A nanobody against an AraC/XylS-type helix-turn-helix protein

The surface this nanobody covers is made of two helical stretches and a loop on an HTH araC/xylS-type domain-containing protein from Coraliomargarita sinensis. It offers greasy side chains, exposed backbone and charges of both signs. All structures and binding effects described here are computed, and none has been measured.

Target sequence: MTPSALILTRRLEKGREFLAGGHYETMAEVAHQVGLSPHYFSRRYRRAYPPEDDGTGTSEDTAREPA

Starting nanobody: QVQLVESGGGSVQAGGSLRLSCAASGNTSSLSIVGWFRQAPGKEREGVAALLRGFGVTYYADSVKGRFTVSLDNAKNTVYLQMNSLKPEDTALYYCAATTRQLTVRRFLERTVDYWGQGTQVTVSA

Numbering runs sequentially along each chain, with no antibody scheme. Initially, the binder's CDR2 residues L52, F55 and V57 gather around target L19, while CDR3 residues 102 and 104–107 hydrogen-bond along the target backbone between L19 and M27. Each candidate adds mutations to the incumbent, the best design so far, and is judged against it.

What does L52Y+G54R do in CDR2? The modelled interaction gets stronger, and this candidate becomes the incumbent. G54 only grazed the target, whereas arginine hydrogen-bonds to target S42 and R46 and rests against R46 despite their like charges. Y52 keeps target L19 but loses M27. Elsewhere, binder R107 gains a salt bridge to target E25, and F55 loses a backbone hydrogen bond. Filling the space at 54 plausibly helps, though neither mutation is tested alone.

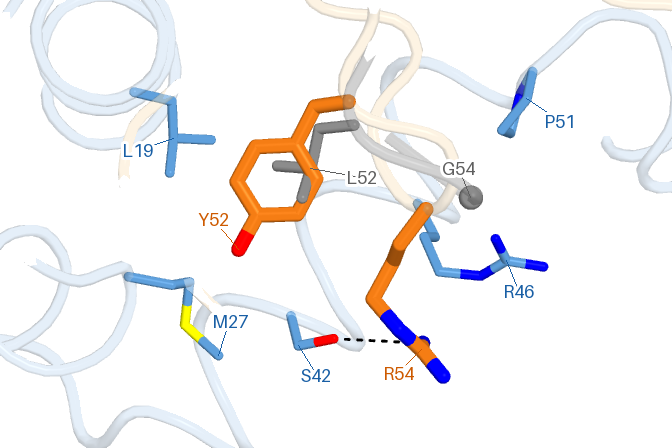
L52Y+G54R near target L19, M27, S42 and R46, with old side chains gray, new ones orange and target residues blue. Each close-up shows one of several predicted models, with close polar atoms joined by dashes; a bond that most other predictions lack is treated as absent in the text.

How does F55Y+Y59H, also in CDR2, fare? It is predicted to diminish binding sharply, leaving no reliable pose. F55 was nestled among target L19, M27, F41, S42 and Y45, while Y59 just brushed target A20. Either the added hydroxyl or the histidine could be responsible.

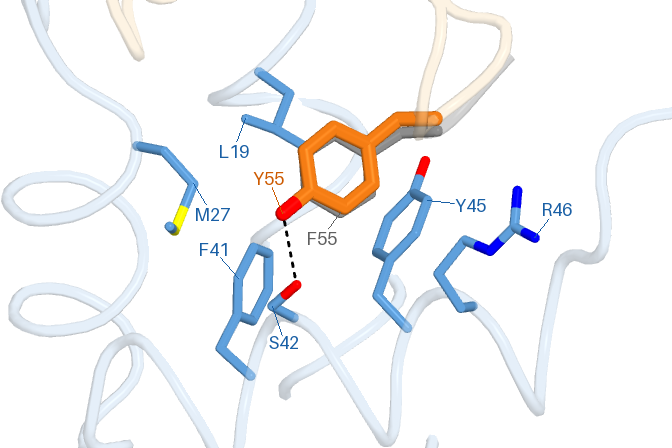
F55Y among target L19, M27, F41, S42 and Y45.

What about L103T+R107L in CDR3? The modelled interaction gets much weaker, and the binder cannot be placed with confidence. L103 was peripheral, but R107 paired with target E25 and hydrogen-bonded to the backbone of G22. Leucine's side chain can do neither, making it the likelier culprit.

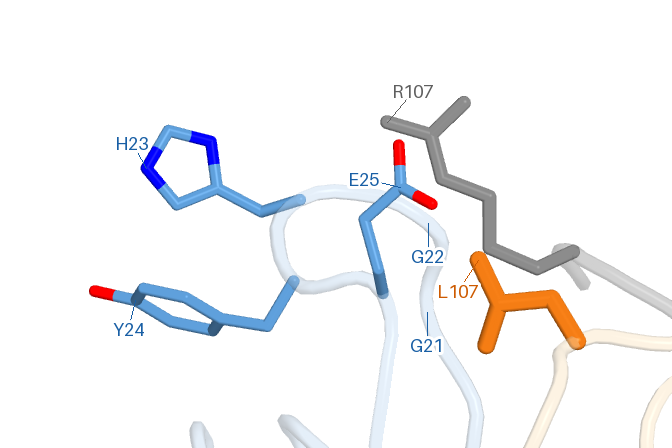
R107L beside target G22, Y24 and E25, with the designs superimposed.

And R54N+R106I, one mutation in each loop? Predicted binding falls steeply, with no dependable pose. Asparagine may be too short to replace R54 against target S42 and R46. R106 made a backbone hydrogen bond to target A20 and lay over G21 and G22, a close fit that branched isoleucine might disturb.

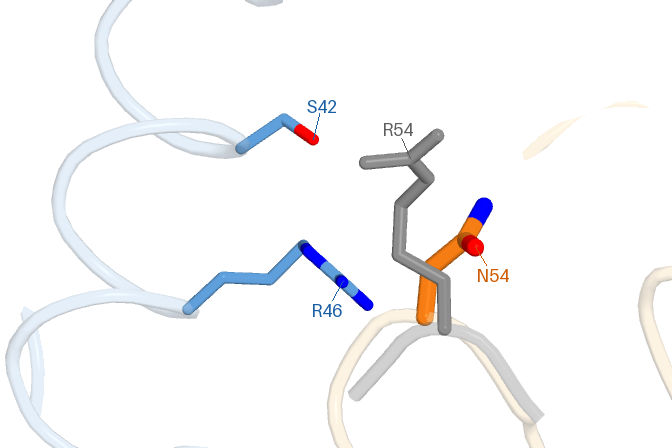
R54N near target S42 and R46, with the designs superimposed.

What follows from Y59F+T104H? This candidate is predicted to diminish binding greatly, and its placement is uncertain. Position 59 loses only a hydroxyl. T104, however, fitted against target L19, Y24 and T26 and hydrogen-bonded to the backbone of G21, Y24 and E25. A histidine ring probably crowds that niche.

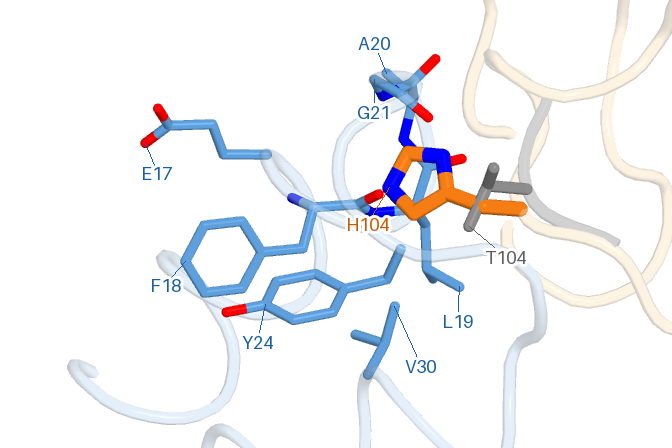
T104H near target L19, G21 and Y24, with the designs superimposed.

How does Y59S+T104F compare with the incumbent? Again the modelled interaction is far weaker, without a trustworthy pose. Phenylalanine is bulky and lacks threonine's hydroxyl. Two different rings suggest that 104 needs a small polar residue, although both come with a mutation at 59.

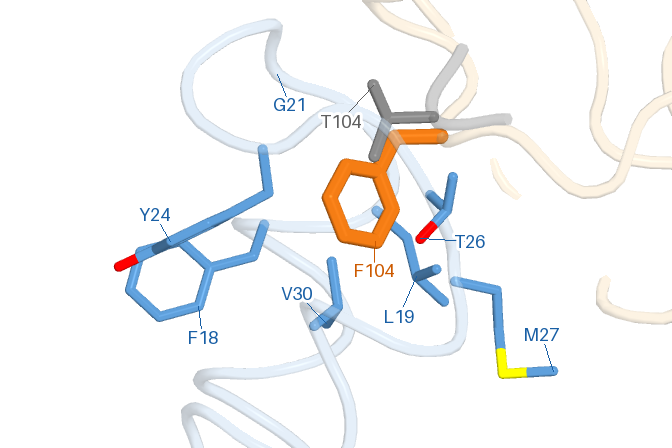
T104F near target L19, Y24, T26 and M27, with the designs superimposed.

What happens with two arginine-to-lysine swaps, R53K+R106K? They are predicted to boost binding, and both are carried forward. K106 preserves the contacts with target A20, G21 and G22, and K53 gives up a faint touch on target P51. The binder shifts, bringing Y52 against target M27 and R111 into a salt bridge with target E25, so the benefit may be indirect.

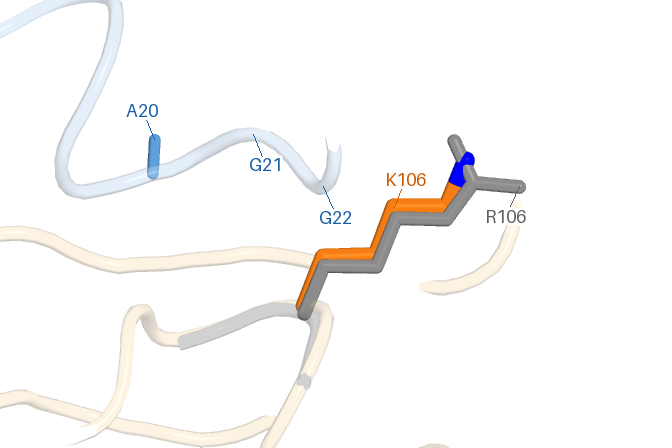
R106K beside target A20, G21 and G22, with the designs superimposed.

What is the effect of E110D+R111S, further along CDR3? The modelled interaction gets stronger, making this the incumbent. Neither residue at 110 touches the target steadily, and serine abandons R111's salt bridge to target E25. The pose moves again, but the contacts do not explain the gain.

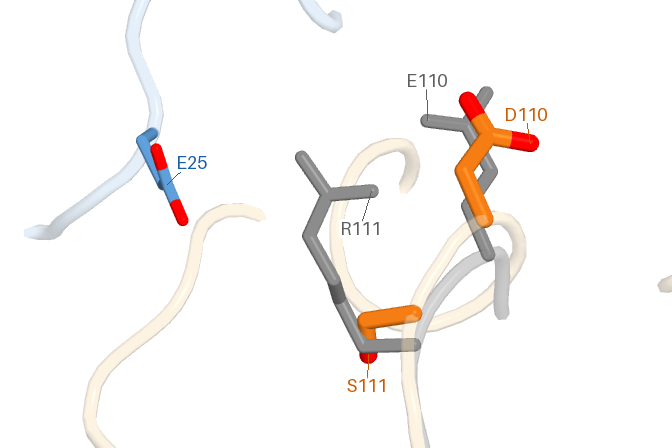
E110D+R111S, shown with target E25.

How does R107L behave alongside S30N in CDR1? The pair is predicted to diminish binding severely, and no credible pose emerges. Binder S30 had no steady contact, whereas R107 still engaged target G22 and E25. A second collapse with R107L strengthens the case for a positive, hydrogen-bonding side chain here.

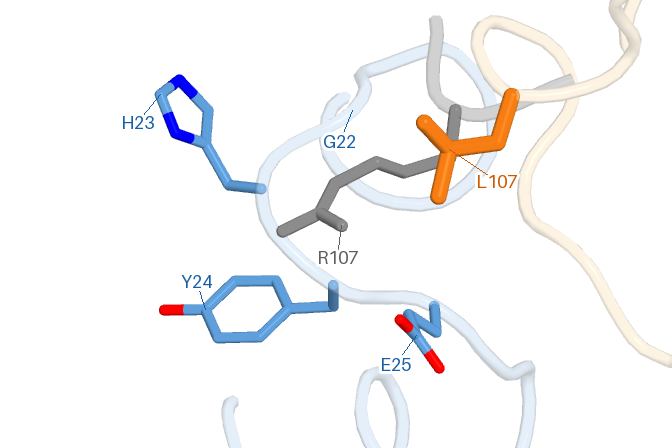
R107L next to target G22, H23, Y24 and E25.

What does R54K+Y59D bring? A much weaker modelled interaction. Lysine still leans on target R46 but loses the hydrogen bonds to S42 and R46, so charge alone seems no substitute for arginine. Binder D59 skims target A20 as tyrosine did. The pose shifts, and a salt bridge from binder R101 to target E25 disappears.

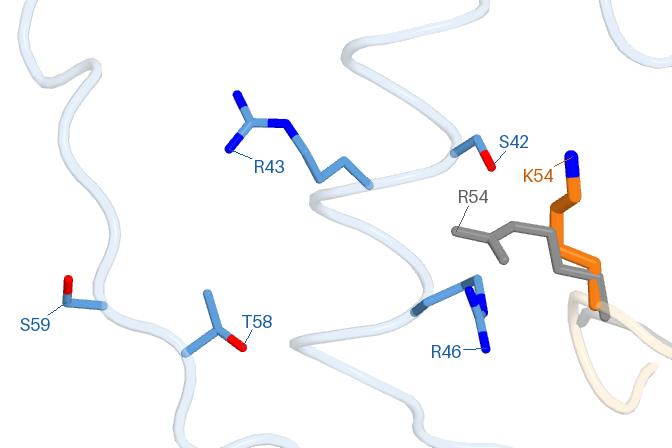
R54K near target S42, R43 and R46.

What if Y52L+R54G restores both starting residues? Predicted binding diminishes. L52 covers target L19 and M27 just as tyrosine does, but glycine surrenders the hydrogen bonds to target S42 and R46. In the shifted pose, F55 recovers its backbone bond to target Y45 and reaches R46, but leaves F41. The contacts point toward 54 as the main loss.

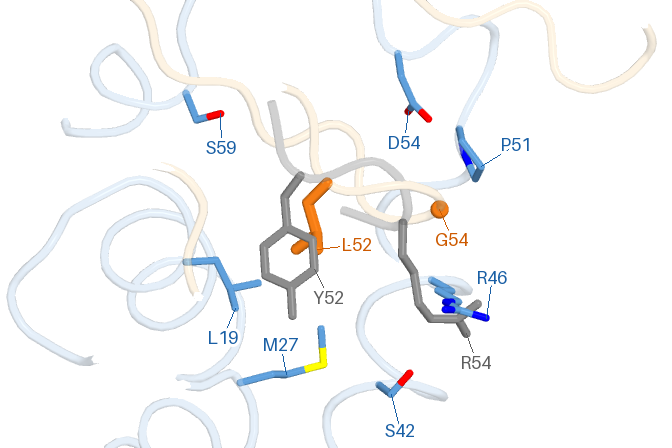
Y52L+R54G with target L19, M27, S42 and R46.

Where does Y52N+V57D in CDR2 lead? The modelled interaction weakens drastically, and the pose becomes unreliable. Y52 and V57 covered target L19, along with M27 and A20 respectively. A small amide and a charged carboxylate are probably poor partners for this greasy patch.

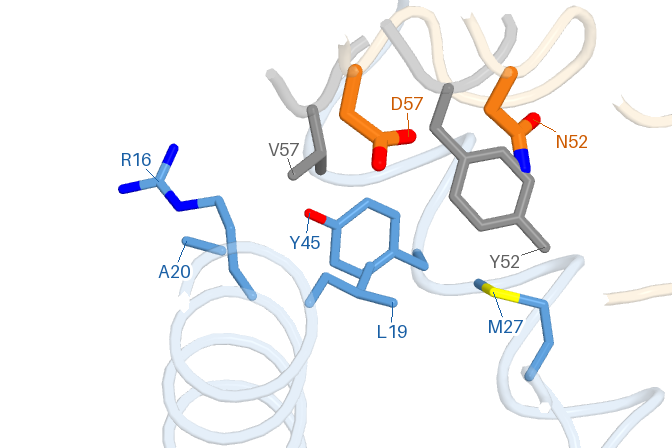
Y52N+V57D around target L19, A20 and M27.

How does R54H+V105A turn out? It is predicted to diminish binding substantially. Histidine hydrogen-bonds to target R46 but misses S42. Alanine loses V105's backbone bond to target L19 and its contact with A20, although binder Y59 now rests on A20. Hydrogen bonds from T104 and K106 vanish too, as does R101's salt bridge, suggesting that valine helps seat CDR3.

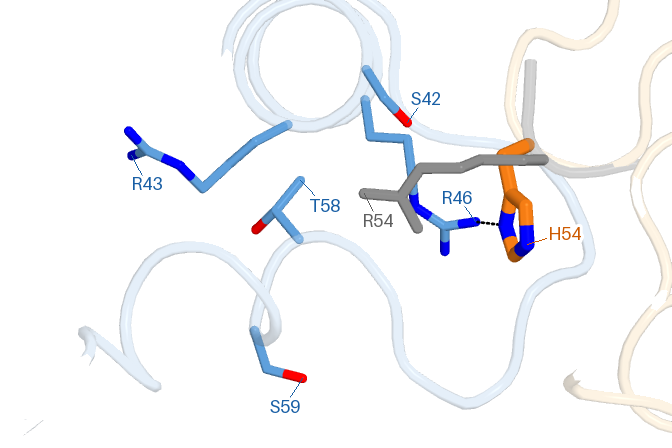
R54H beside target S42, R43 and R46.

What comes of F55R+Y59W in CDR2? The modelled interaction is far weaker, with no convincing placement. Arginine puts a charge where a ring sat among target L19, M27, F41 and Y45, which is likely costly. The larger tryptophan at 59 may contribute.

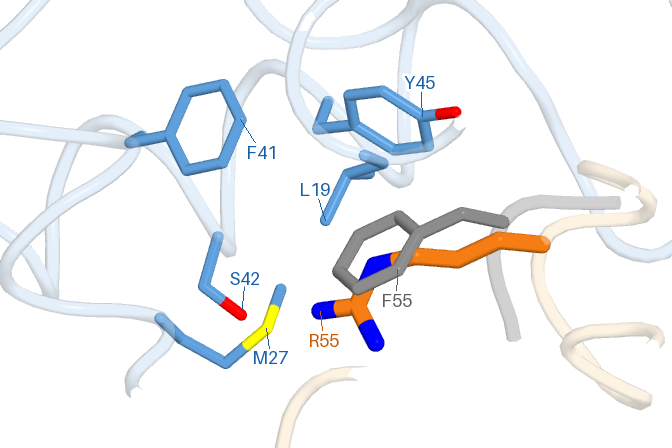
F55R facing target L19, M27, F41 and Y45.

And Y59V+L103N? This candidate is predicted to diminish binding, even though both residues gain contacts. V59 settles on target A20, and N103 hydrogen-bonds to the side chain and backbone of target E25. But the pose shifts, V105 comes off A20, and R101 loses its salt bridge to E25. The new contacts may displace better ones.

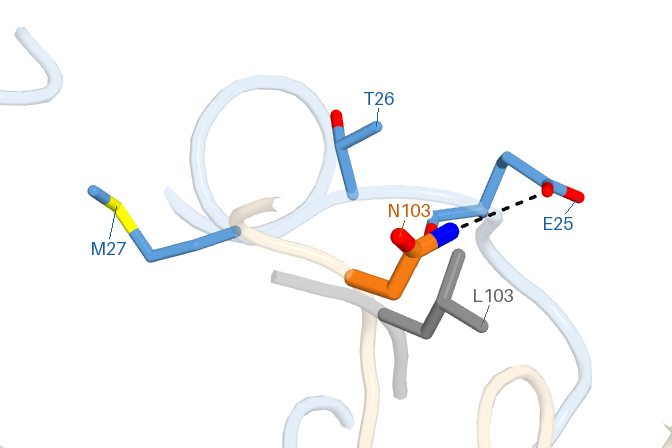
L103N alongside target E25, T26 and M27.

What is the result of L31F+V105N, in CDR1 and CDR3? The modelled interaction gets much weaker and yields no reliable pose. L31 had no steady target contact, while V105 lay against target A20 and bonded to the backbone of L19. Polar asparagine may suit that spot poorly, though phenylalanine could also disturb the binder's own packing.

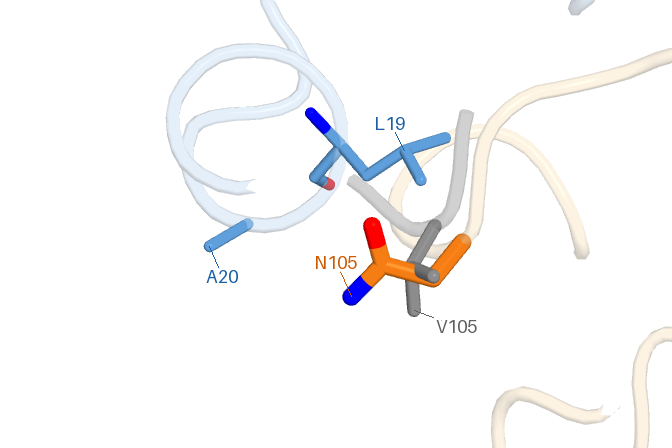
V105N by target L19 and A20.

What do adjacent tyrosines, R54Y+F55Y, do in CDR2? They are predicted to boost binding, and the candidate becomes the incumbent. Y54 keeps the backbone bond to target R46 without the like charge, hydrogen-bonds to the backbone of S42, and reaches E65 and P66 in the target's tail. Y55 retains phenylalanine's contacts, adding P66 and a backbone bond to Y45. Binder S29, K53 and N74 also engage the tail. Tyrosine evidently can fit at 55, so its earlier setback may reflect Y59H or the different neighbors.

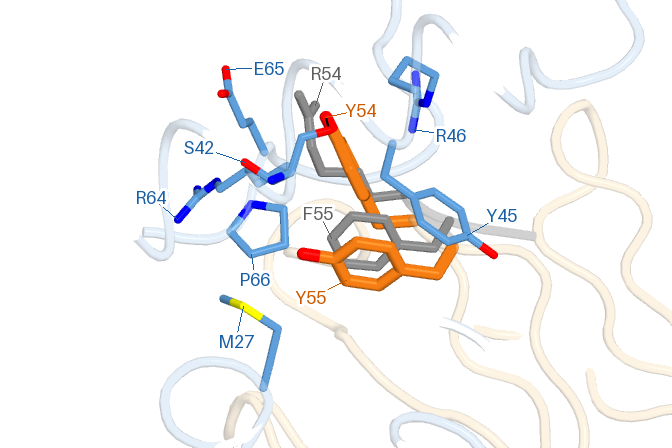
R54Y+F55Y among target M27, S42, Y45, R46, E65 and P66.

How does Y54Q+K106Q perform? The modelled interaction weakens greatly. Q106 keeps lysine's contacts and adds a hydrogen bond to target G22, and Y55 gains one to target S42. Q54, however, retains only its contact with target R46. As the pose shifts, S29 and K53 release the tail and Y52 leaves target M27. Losing the ring at 54 is the likelier cause.

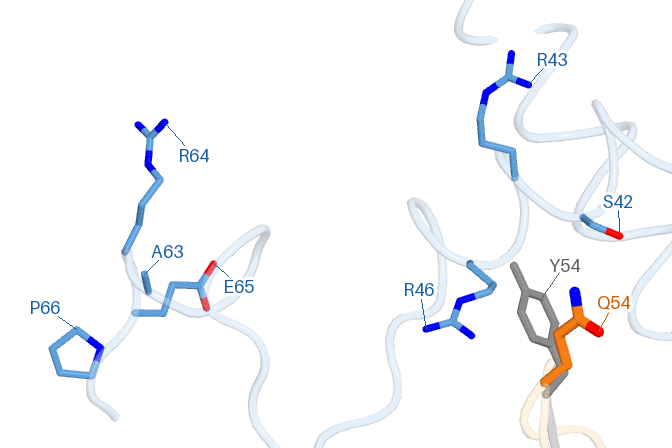
Y54Q near target S42, R46, E65 and P66.

The best design overall is therefore the R54Y+F55Y candidate, which differs from the start by L52Y+R53K+G54Y+F55Y+R106K+E110D+R111S. Its predicted binding is far stronger than the starting nanobody's, and its interface is modelled with confidence.

Final nanobody: QVQLVESGGGSVQAGGSLRLSCAASGNTSSLSIVGWFRQAPGKEREGVAALYKYYGVTYYADSVKGRFTVSLDNAKNTVYLQMNSLKPEDTALYYCAATTRQLTVKRFLDSTVDYWGQGTQVTVSA

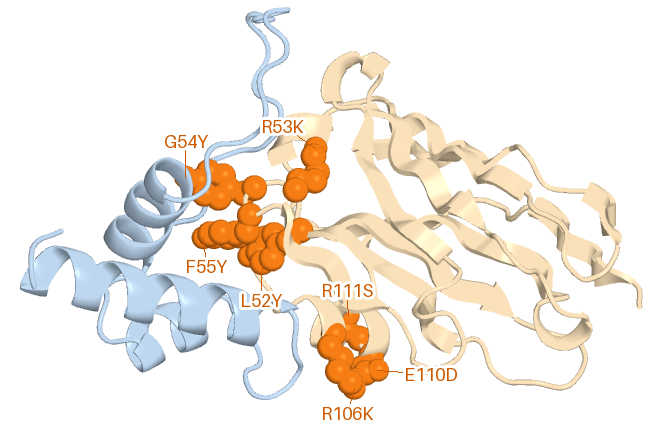
The final complex, with the target pale blue, the binder pale orange and side chains that differ from the start as orange spheres.

What does this target want from a binder? With the caution that every mutation comes paired with another, the predictions favor hydrophobic cover for target L19, A20 and M27 from binder positions 52 and 57, and an aromatic ring at 55 that also reaches target F41 and Y45. At 54 they favor tyrosine, which spans target S42, R46 and the tail, although contacts with a possibly flexible tail deserve some skepticism.

In CDR3, they favor keeping the backbone hydrogen bonds along target L19 to M27, with a small, polar threonine at 104, valine at 105, lysine at 106 and arginine at 107 to pair with target E25. They argue against rings at 104, leucine at 107, charges at 55 or 57, and smaller or more polar residues at 105. No candidate altering binder Y59 improves, so it is safest left alone, and an extra hydrogen bond appears to be a poor trade if it unseats the surrounding contacts.